The target is the YjcQ protein from an unclassified Bacillus, or possibly one domain of it: MFKEKLQLAILKEIKTGNKNFTRQKLQFSPTLLSEIIFDLVKNRLIADADFYRDGKYDLSTAELTLIGERYLHDHSDILCDYKGLSSINDWLKIDIKRG

The starting binder is an antibody Fv: VH: QVQLQQSGPELVKPGASVKISCKASGYTATRDLANWVKQRPGQGLEWIGRINPNNGTTNYSEKFKGKATLTADKSSSTAYMHLSSLTSVDSAVYFCARRFRISDYGERNEYWGQGTSVTVSS VL: DILLTQSPAILSVSPGERVSLSCRASQSVANNLHWYQQRTNGSPRPLIKYADELESGIPSRFSGSGSGTDFTLNINSVESEDIADYFCQQIMMAPRTFGAGTKLELK

Predicted complex (target, then binder):
């Protein structure tokens, strides 16, 4: 649930062109972010992202695939109250409290 | 029909630079990525890098950083690769490969140019 | 870098035979692997995308299989026009590496 919400939020941000995520605004490890982005590539939700063996990545040329667009559309109910990166930590906490 | 036309062969001396072009025609897709690939005679293929012609963003193989510079002209549907400080190991055929959306529903086809031969000789 | 190892390097077969070309990745690429055909003096021609999806206009005698690290290109009944080099490419991680290729010959 937390991971699925984060994955959808990251996917939406990539779709809107917001491809540079700062660690200071996110309340999770850099390793988790790398894993989420890697899973997006692995599952073909995004294309043309670059991964390096040291866990670094570059999303500057990344775009949603048709699979990614459909996944985002099919889970739009989860994102209905998502307001962007500035409030992502509060948005993620709502489901943790309920859960 | 999408067609990719690359610029003609280059015969140059060591230390020179070349700029290879890759022009798309019949292109109606809203998104494309231009990839560049090197092939030396009798050898396999090496990925050099790619460029998004719509916003100019690039990614390079580490081996080709400082050797290749990718640019694009969105208005002419042309991608460019500049190769600098050429030596004999740069003698190769260089291909462009571009992926274009072929429908409103996001399917993409991949097209390859005919290749551009670069020969570096003293 | 993800290393793609293709085997055999050269494959000689009779017309009509079934052939299988191997591509092994040094780490998992899931299904992010493409196959290309390159005839002498030609450009690479896309054959298979995402391990098993046949490209438009490619004859049905070509098929792909595999995921993770082990991939196979099959030609069900080889024809003379299939004389070419065959390359795999992974598209999961930069650089987008190619295998060294398999040269297919008829004998």
């Amino acid at each position: 649930m937390f991971k699925e919400k984060l994955q959808l939020a990251i996917l939406k941000e990539i779709k809107t062109g917001n491809k540079n995520f700062t660690r200071q605004k996110l309340q999770f490890s850099p390793t988790l972010l790398s894993e989420i982005i890697f899973d997006l590539v692995k599952n073909r939700l995004i294309a043309d992202a670059d991964f390096y063996r040291d866990g670094k990545y570059d999303l500057s040329t990344a775009e949603l695939t048709l699979i990614g667009e459909r996944y985002l559309h099919d889970h739009s109910d989860i994102l209905c109250d998502y307001k962007g990166l500035s409030s992502i930590n509060d948005w993620l906490k709502i489901d943790i409290k309920r859960g | 029909q999408v067609q990719l036309q690359q610029s003609g062969p280059e015969l140059v001396k060591p230390g020179a630079s070349v700029k290879i072009s890759c022009k798309a025609s019949g292109y109606t897709a809203t998104r494309d990525l231009a990839n560049w690939v090197k092939q030396r005679p009798g050898q396999g293929l090496e990925w050099i890098g790619r460029i998004n012609p719509n916003n100019g963003t690039t990614n390079y193989s580490e081996k080709f950083k400082g050797k290749a510079t990718l640019t694009a002209d969105k208005s002419s549907s042309t991608a460019y690769m500049h190769l600098s400080s050429l030596t004999s190991v740069d003698s190769a055929v260089y291909f462009c490969a571009r992926r274009f959306r072929i429908s409103d529903y996001g399917e993409r086809n991949e097209y390859w140019g005919q290749g551009t031969s670069v020969t570096v000789s003293s | 870098d993800i290393l793609l190892t293709q085997s055999p390097a050269i494959l000689s077969v009779s017309p009509g035979e079934r052939v299988s070309l191997s591509c092994r990745a040094s780490q998992s690429v899931a299904n992010n692997l493409h196959w290309y055909q390159q005839r002498t003096n030609g450009s690479p021609r896309p054959l298979i995308k995402y391990a098993d999806e046949l490209e438009s206009g490619i004859p049905s005698r070509f098929s792909g299989s595999g995921s993770g690290t082990d991939f196979t290109l099959n030609i069900n009944s080889v024809e003379s026009e299939d004389i070419a080099d065959y390359f795999c490419q992974q598209i999961m991680m930069a650089p987008r590496t190619f295998g060294a290729g398999t040269k297919l010959e008829l004998k």

The site spans helix, strand and loop residues of YjcQ. The antibody's heavy chain (HC) faces an acidic patch of target D48, D50 and E63. Its light chain (LC) also reaches D50, along with the target's aromatic F38, F51 and Y52 and basic K42, R44 and R53. Numbering runs sequentially along each chain, without an antibody scheme.

All structures and outcomes here are computed predictions, plausible but untested by experiment. Each trial mutates the best design so far, the incumbent.

## Trial 1: LC 92

The mutation is M to L at LC position 92, where methionine rests against target F38 and K42. Predicted binding is stronger, and this design becomes the incumbent. Leucine keeps both contacts and adds target V41, so its compact, branched shape probably fits this helix face better.

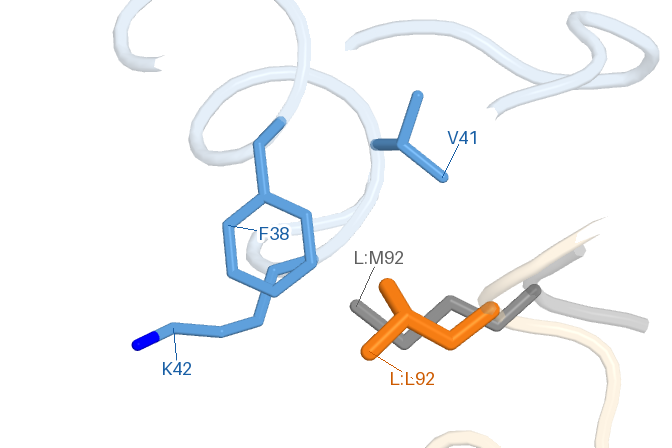
LC M to L at position 92, with the old side chain in gray, the new one in orange and target F38, V41 and K42 in blue. Only one of the repeated predictions is pictured each time, with dashes for its possible hydrogen bonds; the description keeps to bonds found in a majority of the models.

## Trial 2: LC 50

LC Y50 lies against target R44. Changing Y to K at position 50 is predicted to weaken binding, so tyrosine stays. The variant cannot be placed reliably, but a flat ring plausibly supports arginine better than a flexible, charged chain does.

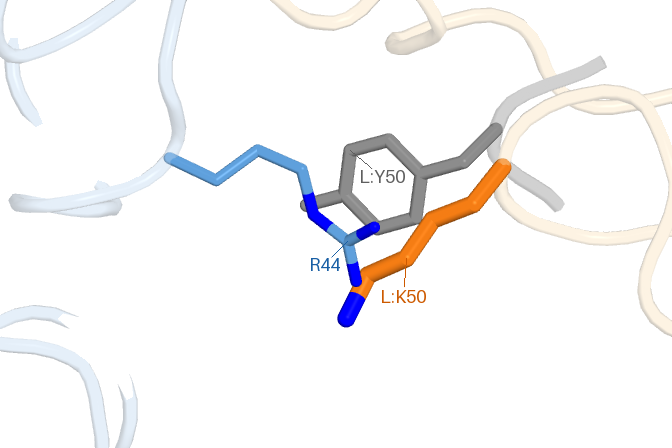
LC Y to K at position 50, beside target R44.

## Trial 3: HC 50

Next is R to D at HC position 50, whose arginine forms a salt bridge with target D50 and a hydrogen bond with target T61. The modelled interaction gets far weaker. No dependable structure emerges, though the swap presumably removes the bridge and sets one acid against another.

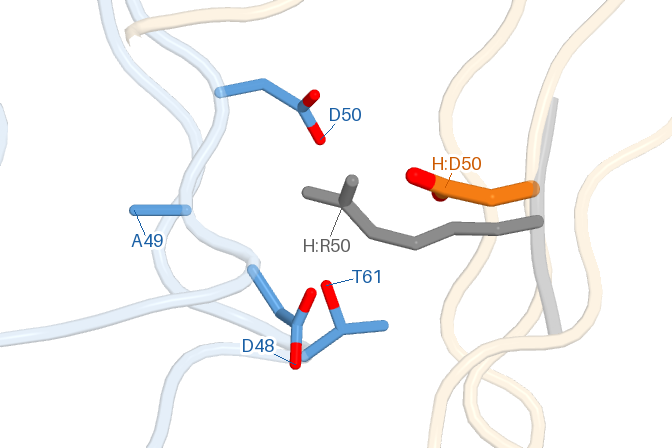
HC R to D at position 50, with target D48, A49, D50 and T61.

## Trial 4: LC 92

L to F at LC position 92 replaces the leucine touching target F38, V41 and K42. This is predicted to be deleterious.

Phenylalanine keeps F38 and V41 but trades K42 for target F51, and LC N32 loses its hydrogen bond to the K42 backbone. Elsewhere, HC Y105 gains packing against target L66, and HC R108 against target E63. The bulkier ring may disturb the fit along the helix by more than those gains repay.

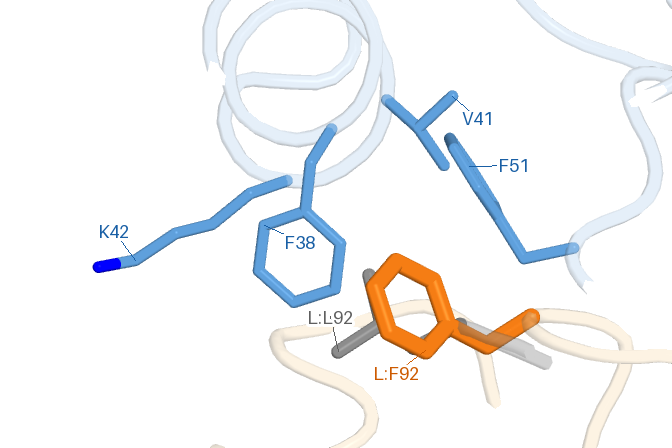
LC L to F at position 92, among target F38, V41, K42 and F51.

## Trial 5: LC 92

L to N at LC position 92 offers target F38, V41 and K42 a polar side chain of roughly leucine's size. Predicted binding is much weaker. The new contacts are uncertain, but an amide is probably a poor partner for this largely greasy surface.

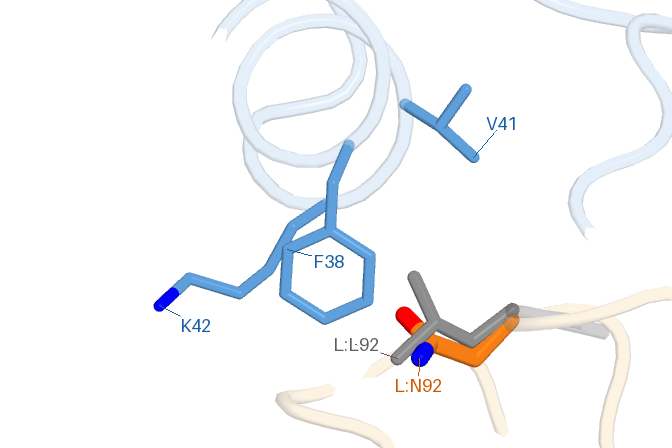
LC L to N at position 92, with target F38, V41 and K42.

## Trial 6: LC 94

LC A94 touches target Y52 and shares a backbone hydrogen bond with target F51. A to I at position 94 is predicted to be neutral, and the incumbent keeps alanine.

Isoleucine retains both interactions and adds packing against target D50, while HC R108 settles against target E63. However, LC N32 and L92 lose their contacts with target K42, so gains and losses may cancel.

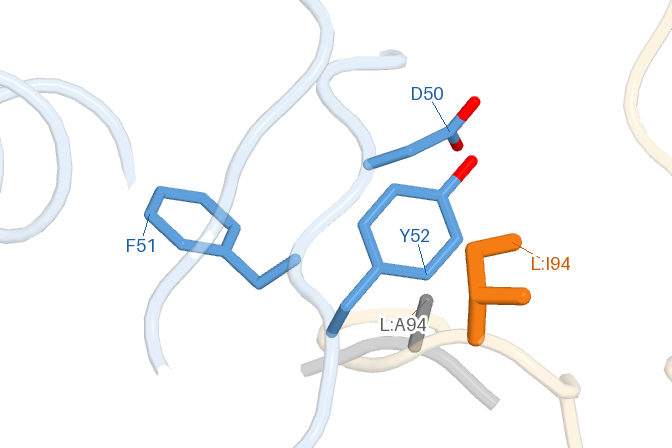
LC A to I at position 94, beside target D50, F51 and Y52.

## Trial 7: LC 50

Y to E at LC position 50 puts an acid in place of the ring next to target R44. The mutation is predicted to be highly damaging. Glutamate could in principle pair with arginine, but there is no trustworthy structure to show it. With both charges faring worse than tyrosine, the ring's packing seems to be what counts.

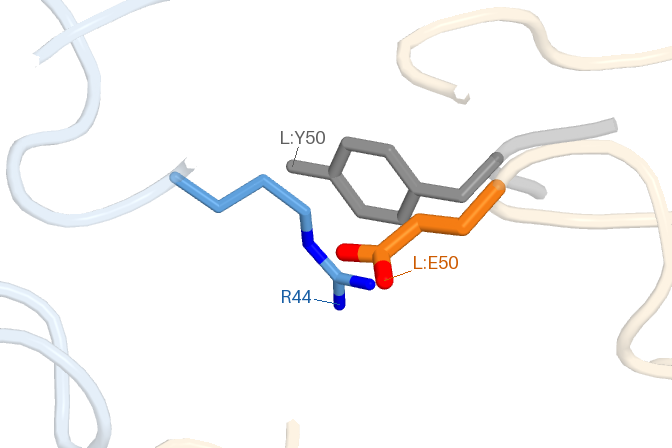
LC Y to E at position 50, near target R44.

## Trial 8: LC 92

Here the leucine contacting target F38, V41 and K42 changes from L to Y at LC position 92. The modelled interaction gets much weaker, and the binding geometry is unresolved. If phenylalanine is already too bulky, tyrosine may compound the problem with a hydroxyl that is costly to bury.

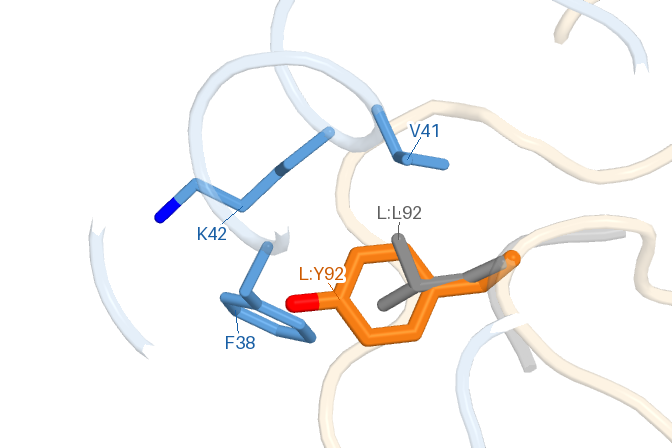
LC L to Y at position 92, with target F38, V41 and K42.

## Trial 9: HC 105

HC Y105 only grazes target L66. Y to L at position 105 is predicted to be tolerated, without a clear gain, so the incumbent stands. Leucine brushes L66 just as lightly, suggesting that neither side chain contributes much.

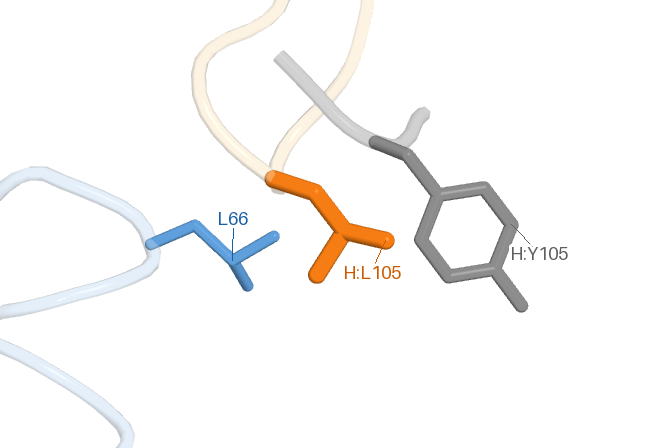
HC Y to L at position 105, near target L66.

## Trial 10: HC 50

R to M at HC position 50 substitutes a long, uncharged chain for the arginine bonded to target D50 and T61. This is predicted to weaken binding greatly. Methionine's placement is unclear, but length alone apparently cannot replace arginine's charge and hydrogen bonding.

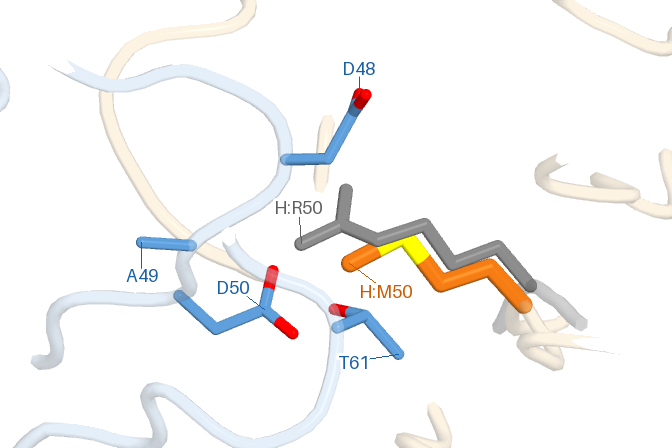
HC R to M at position 50, with target D48, A49, D50 and T61.

## Trial 11: LC 93

LC M93 sits against target F38 and R53. With M to R at position 93, predicted binding is far weaker. The model settles on no clear arrangement. One likely problem is the new positive charge beside R53, where methionine offered neutral packing.

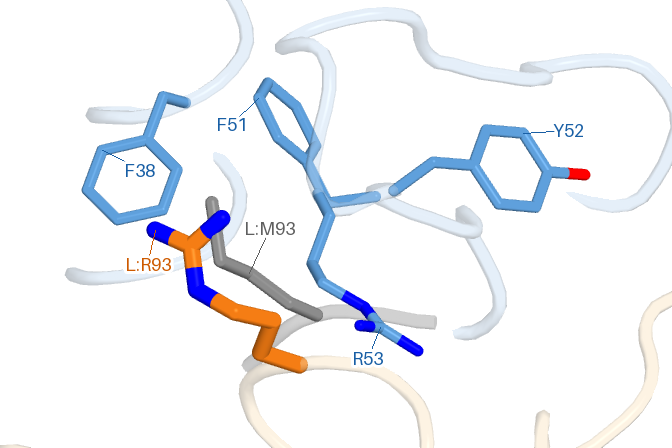
LC M to R at position 93, among target F38, F51, Y52 and R53.

## Trial 12: HC 50

R to Q at HC position 50 exchanges the arginine that engages target D50 and T61 for a neutral amide. The change is predicted to be strongly deleterious, and its contacts cannot be assigned. Glutamine can donate hydrogen bonds but cannot form a salt bridge, which points to the importance of charge.

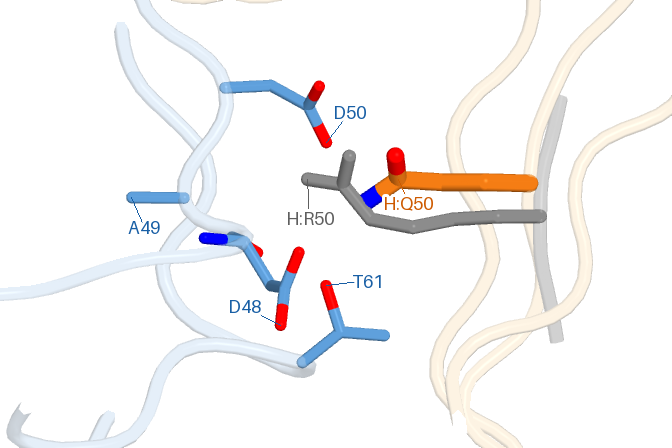
HC R to Q at position 50, near target D48, A49, D50 and T61.

## Trial 13: HC 50

The same partner of target D50 and T61 now goes from R to H at HC position 50. Predicted binding is weaker, though the drop is smaller than with the other replacements. Histidine is probably too short and too rarely charged to stand in for arginine. Without a reliable structure, its milder penalty remains unexplained.

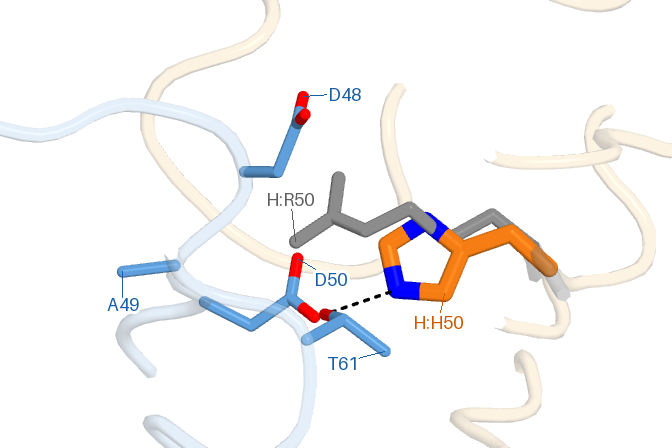
HC R to H at position 50, beside target D48, A49, D50 and T61.

## Trial 14: HC 58

HC T58 has no consistent contact with the target. T to Q at position 58 is predicted to be beneficial, and the mutation joins the incumbent. The longer glutamine just reaches target D58, a contact too faint to account for the gain with any certainty.

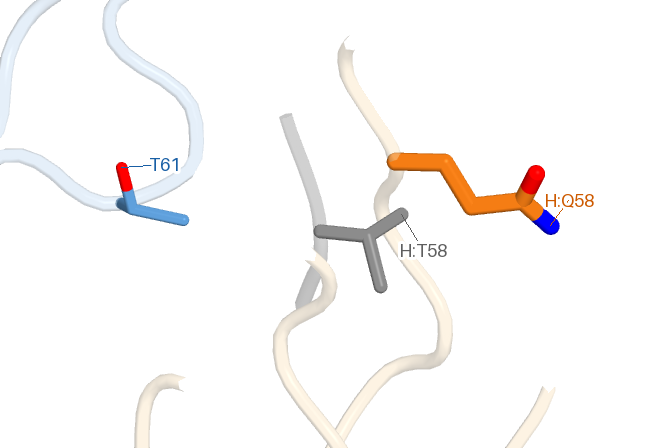
HC T to Q at position 58, with target T61.

## Trial 15: HC 105

Y to G at HC position 105 removes a side chain that makes no lasting target contact in the current incumbent. The modelled interaction gets stronger, and glycine is carried forward.

Glycine makes no lasting contact either. The one new proximity, LC K49 near target R44, pairs like charges and does not explain the result. Extra backbone freedom might help this HC loop settle, but that is conjecture.

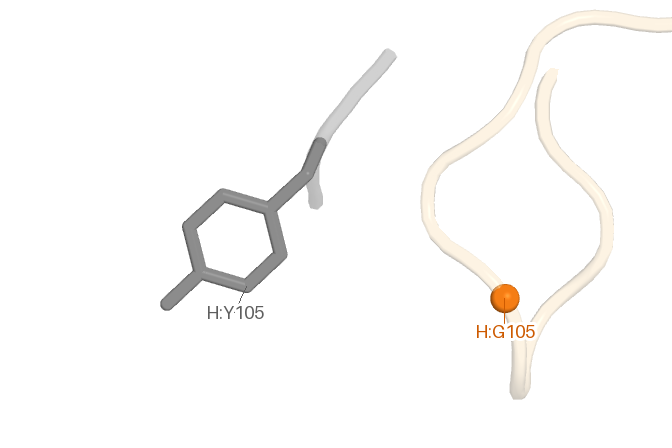
HC Y to G at position 105, with no target residue close enough to draw.

## Trial 16: LC 32

LC N32 hydrogen bonds to the backbone of target K42. N to E at position 32 is predicted to be very damaging.

Glutamate touches target V41 but loses the hydrogen bond. LC A30 also parts from target K42, and LC L92 from V41. Target R44 gains a backbone hydrogen bond with LC Y50, a salt bridge with LC D52 and packing with LC E53. Asparagine's amide likely anchors the helix by donating a bond that glutamate cannot.

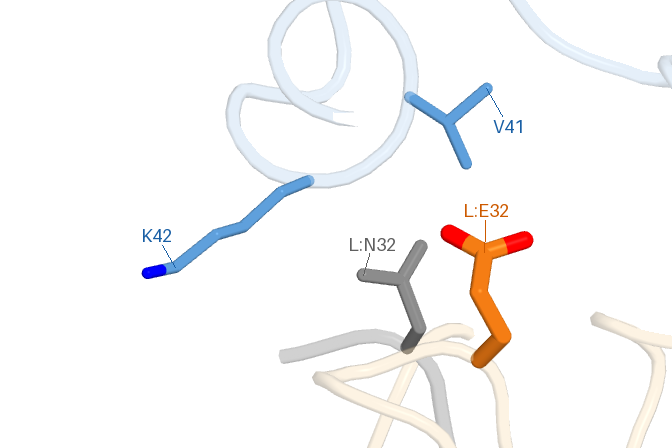
LC N to E at position 32, beside target V41 and K42.

## Trial 17: LC 53

E to I at LC position 53 replaces a glutamate that forms a salt bridge with target R44. Predicted binding is much weaker. Isoleucine hardly reaches R44, and LC K49 is no longer near that arginine. Losing the charge pair probably outweighs any relief from repulsion.

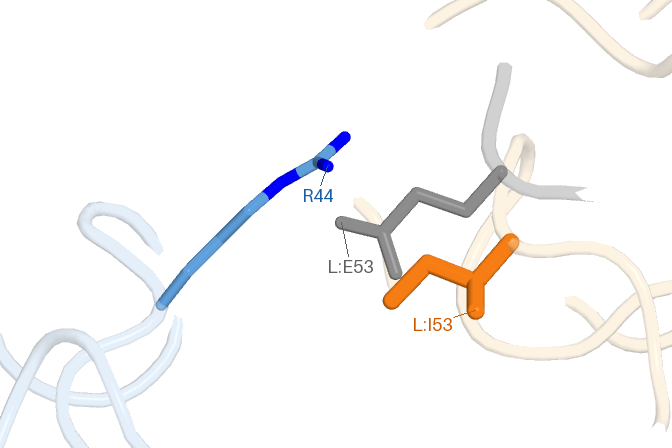
LC E to I at position 53, near target R44.

## Trial 18: LC 96

LC R96 makes a salt bridge with target D50 and a hydrogen bond to the backbone of target A49. R to K at position 96 is predicted to weaken binding sharply. Lysine keeps the bridge but loses the hydrogen bond, while LC M93 gains contact with target F51. Arginine's broad, forked tip seems necessary to hold both partners at once.

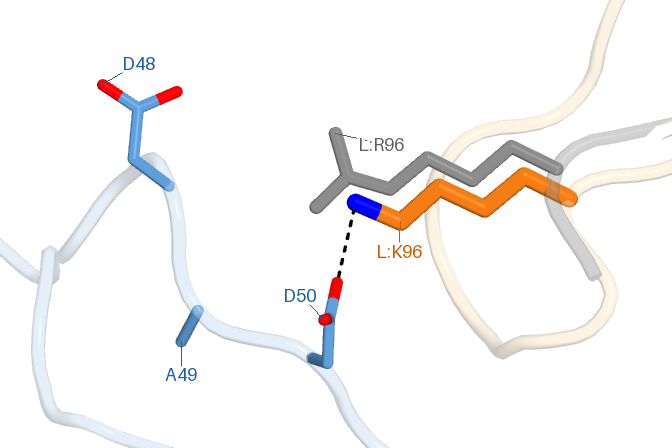
LC R to K at position 96, with target D48, A49 and D50.

## What YjcQ wants from a binder

The best design combines M to L at LC position 92, T to Q at HC position 58 and Y to G at HC position 105: VH: QVQLQQSGPELVKPGASVKISCKASGYTATRDLANWVKQRPGQGLEWIGRINPNNGTQNYSEKFKGKATLTADKSSSTAYMHLSSLTSVDSAVYFCARRFRISDGGERNEYWGQGTSVTVSS VL: DILLTQSPAILSVSPGERVSLSCRASQSVANNLHWYQQRTNGSPRPLIKYADELESGIPSRFSGSGSGTDFTLNINSVESEDIADYFCQQILMAPRTFGAGTKLELK

Its predicted binding is far stronger than the starting design's, and its interface is modelled with moderate confidence.

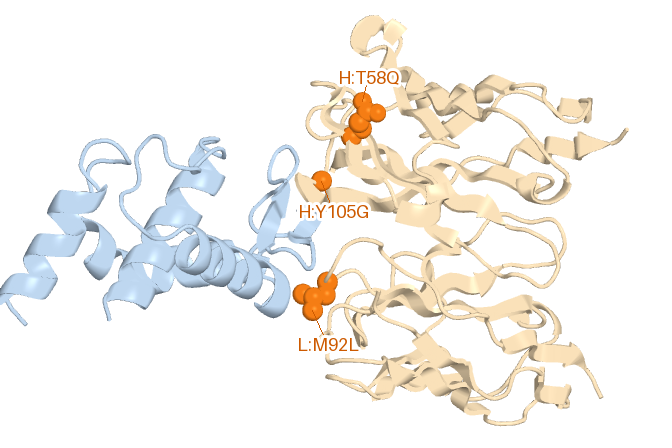
The final complex, with the target in pale blue, the binder in pale orange and the mutated positions as orange spheres.

Around target D50, the predictions favor arginine at HC 50 and LC 96, each combining a salt bridge with a hydrogen bond. HC R31, R99 and R108 cover the rest of the acidic patch, although no trial tests them.

Along the target helix, they favor a medium-sized, branched hydrophobe at LC 92 and a hydrogen-bonding amide at LC 32, with uncharged methionine nearby at LC 93. Target R44 is best served by an aromatic ring at LC 50 and an acid at LC 53. LC 94 bonds through its backbone and accepts alanine or isoleucine. At the margins, glutamine at HC 58 and glycine at HC 105 are preferred for unclear reasons.

The predictions argue against aromatic or polar residues at LC 92, either charge at LC 50, a positive charge at LC 93, and giving up an established salt bridge or hydrogen bond, even through a swap as conservative as arginine to lysine.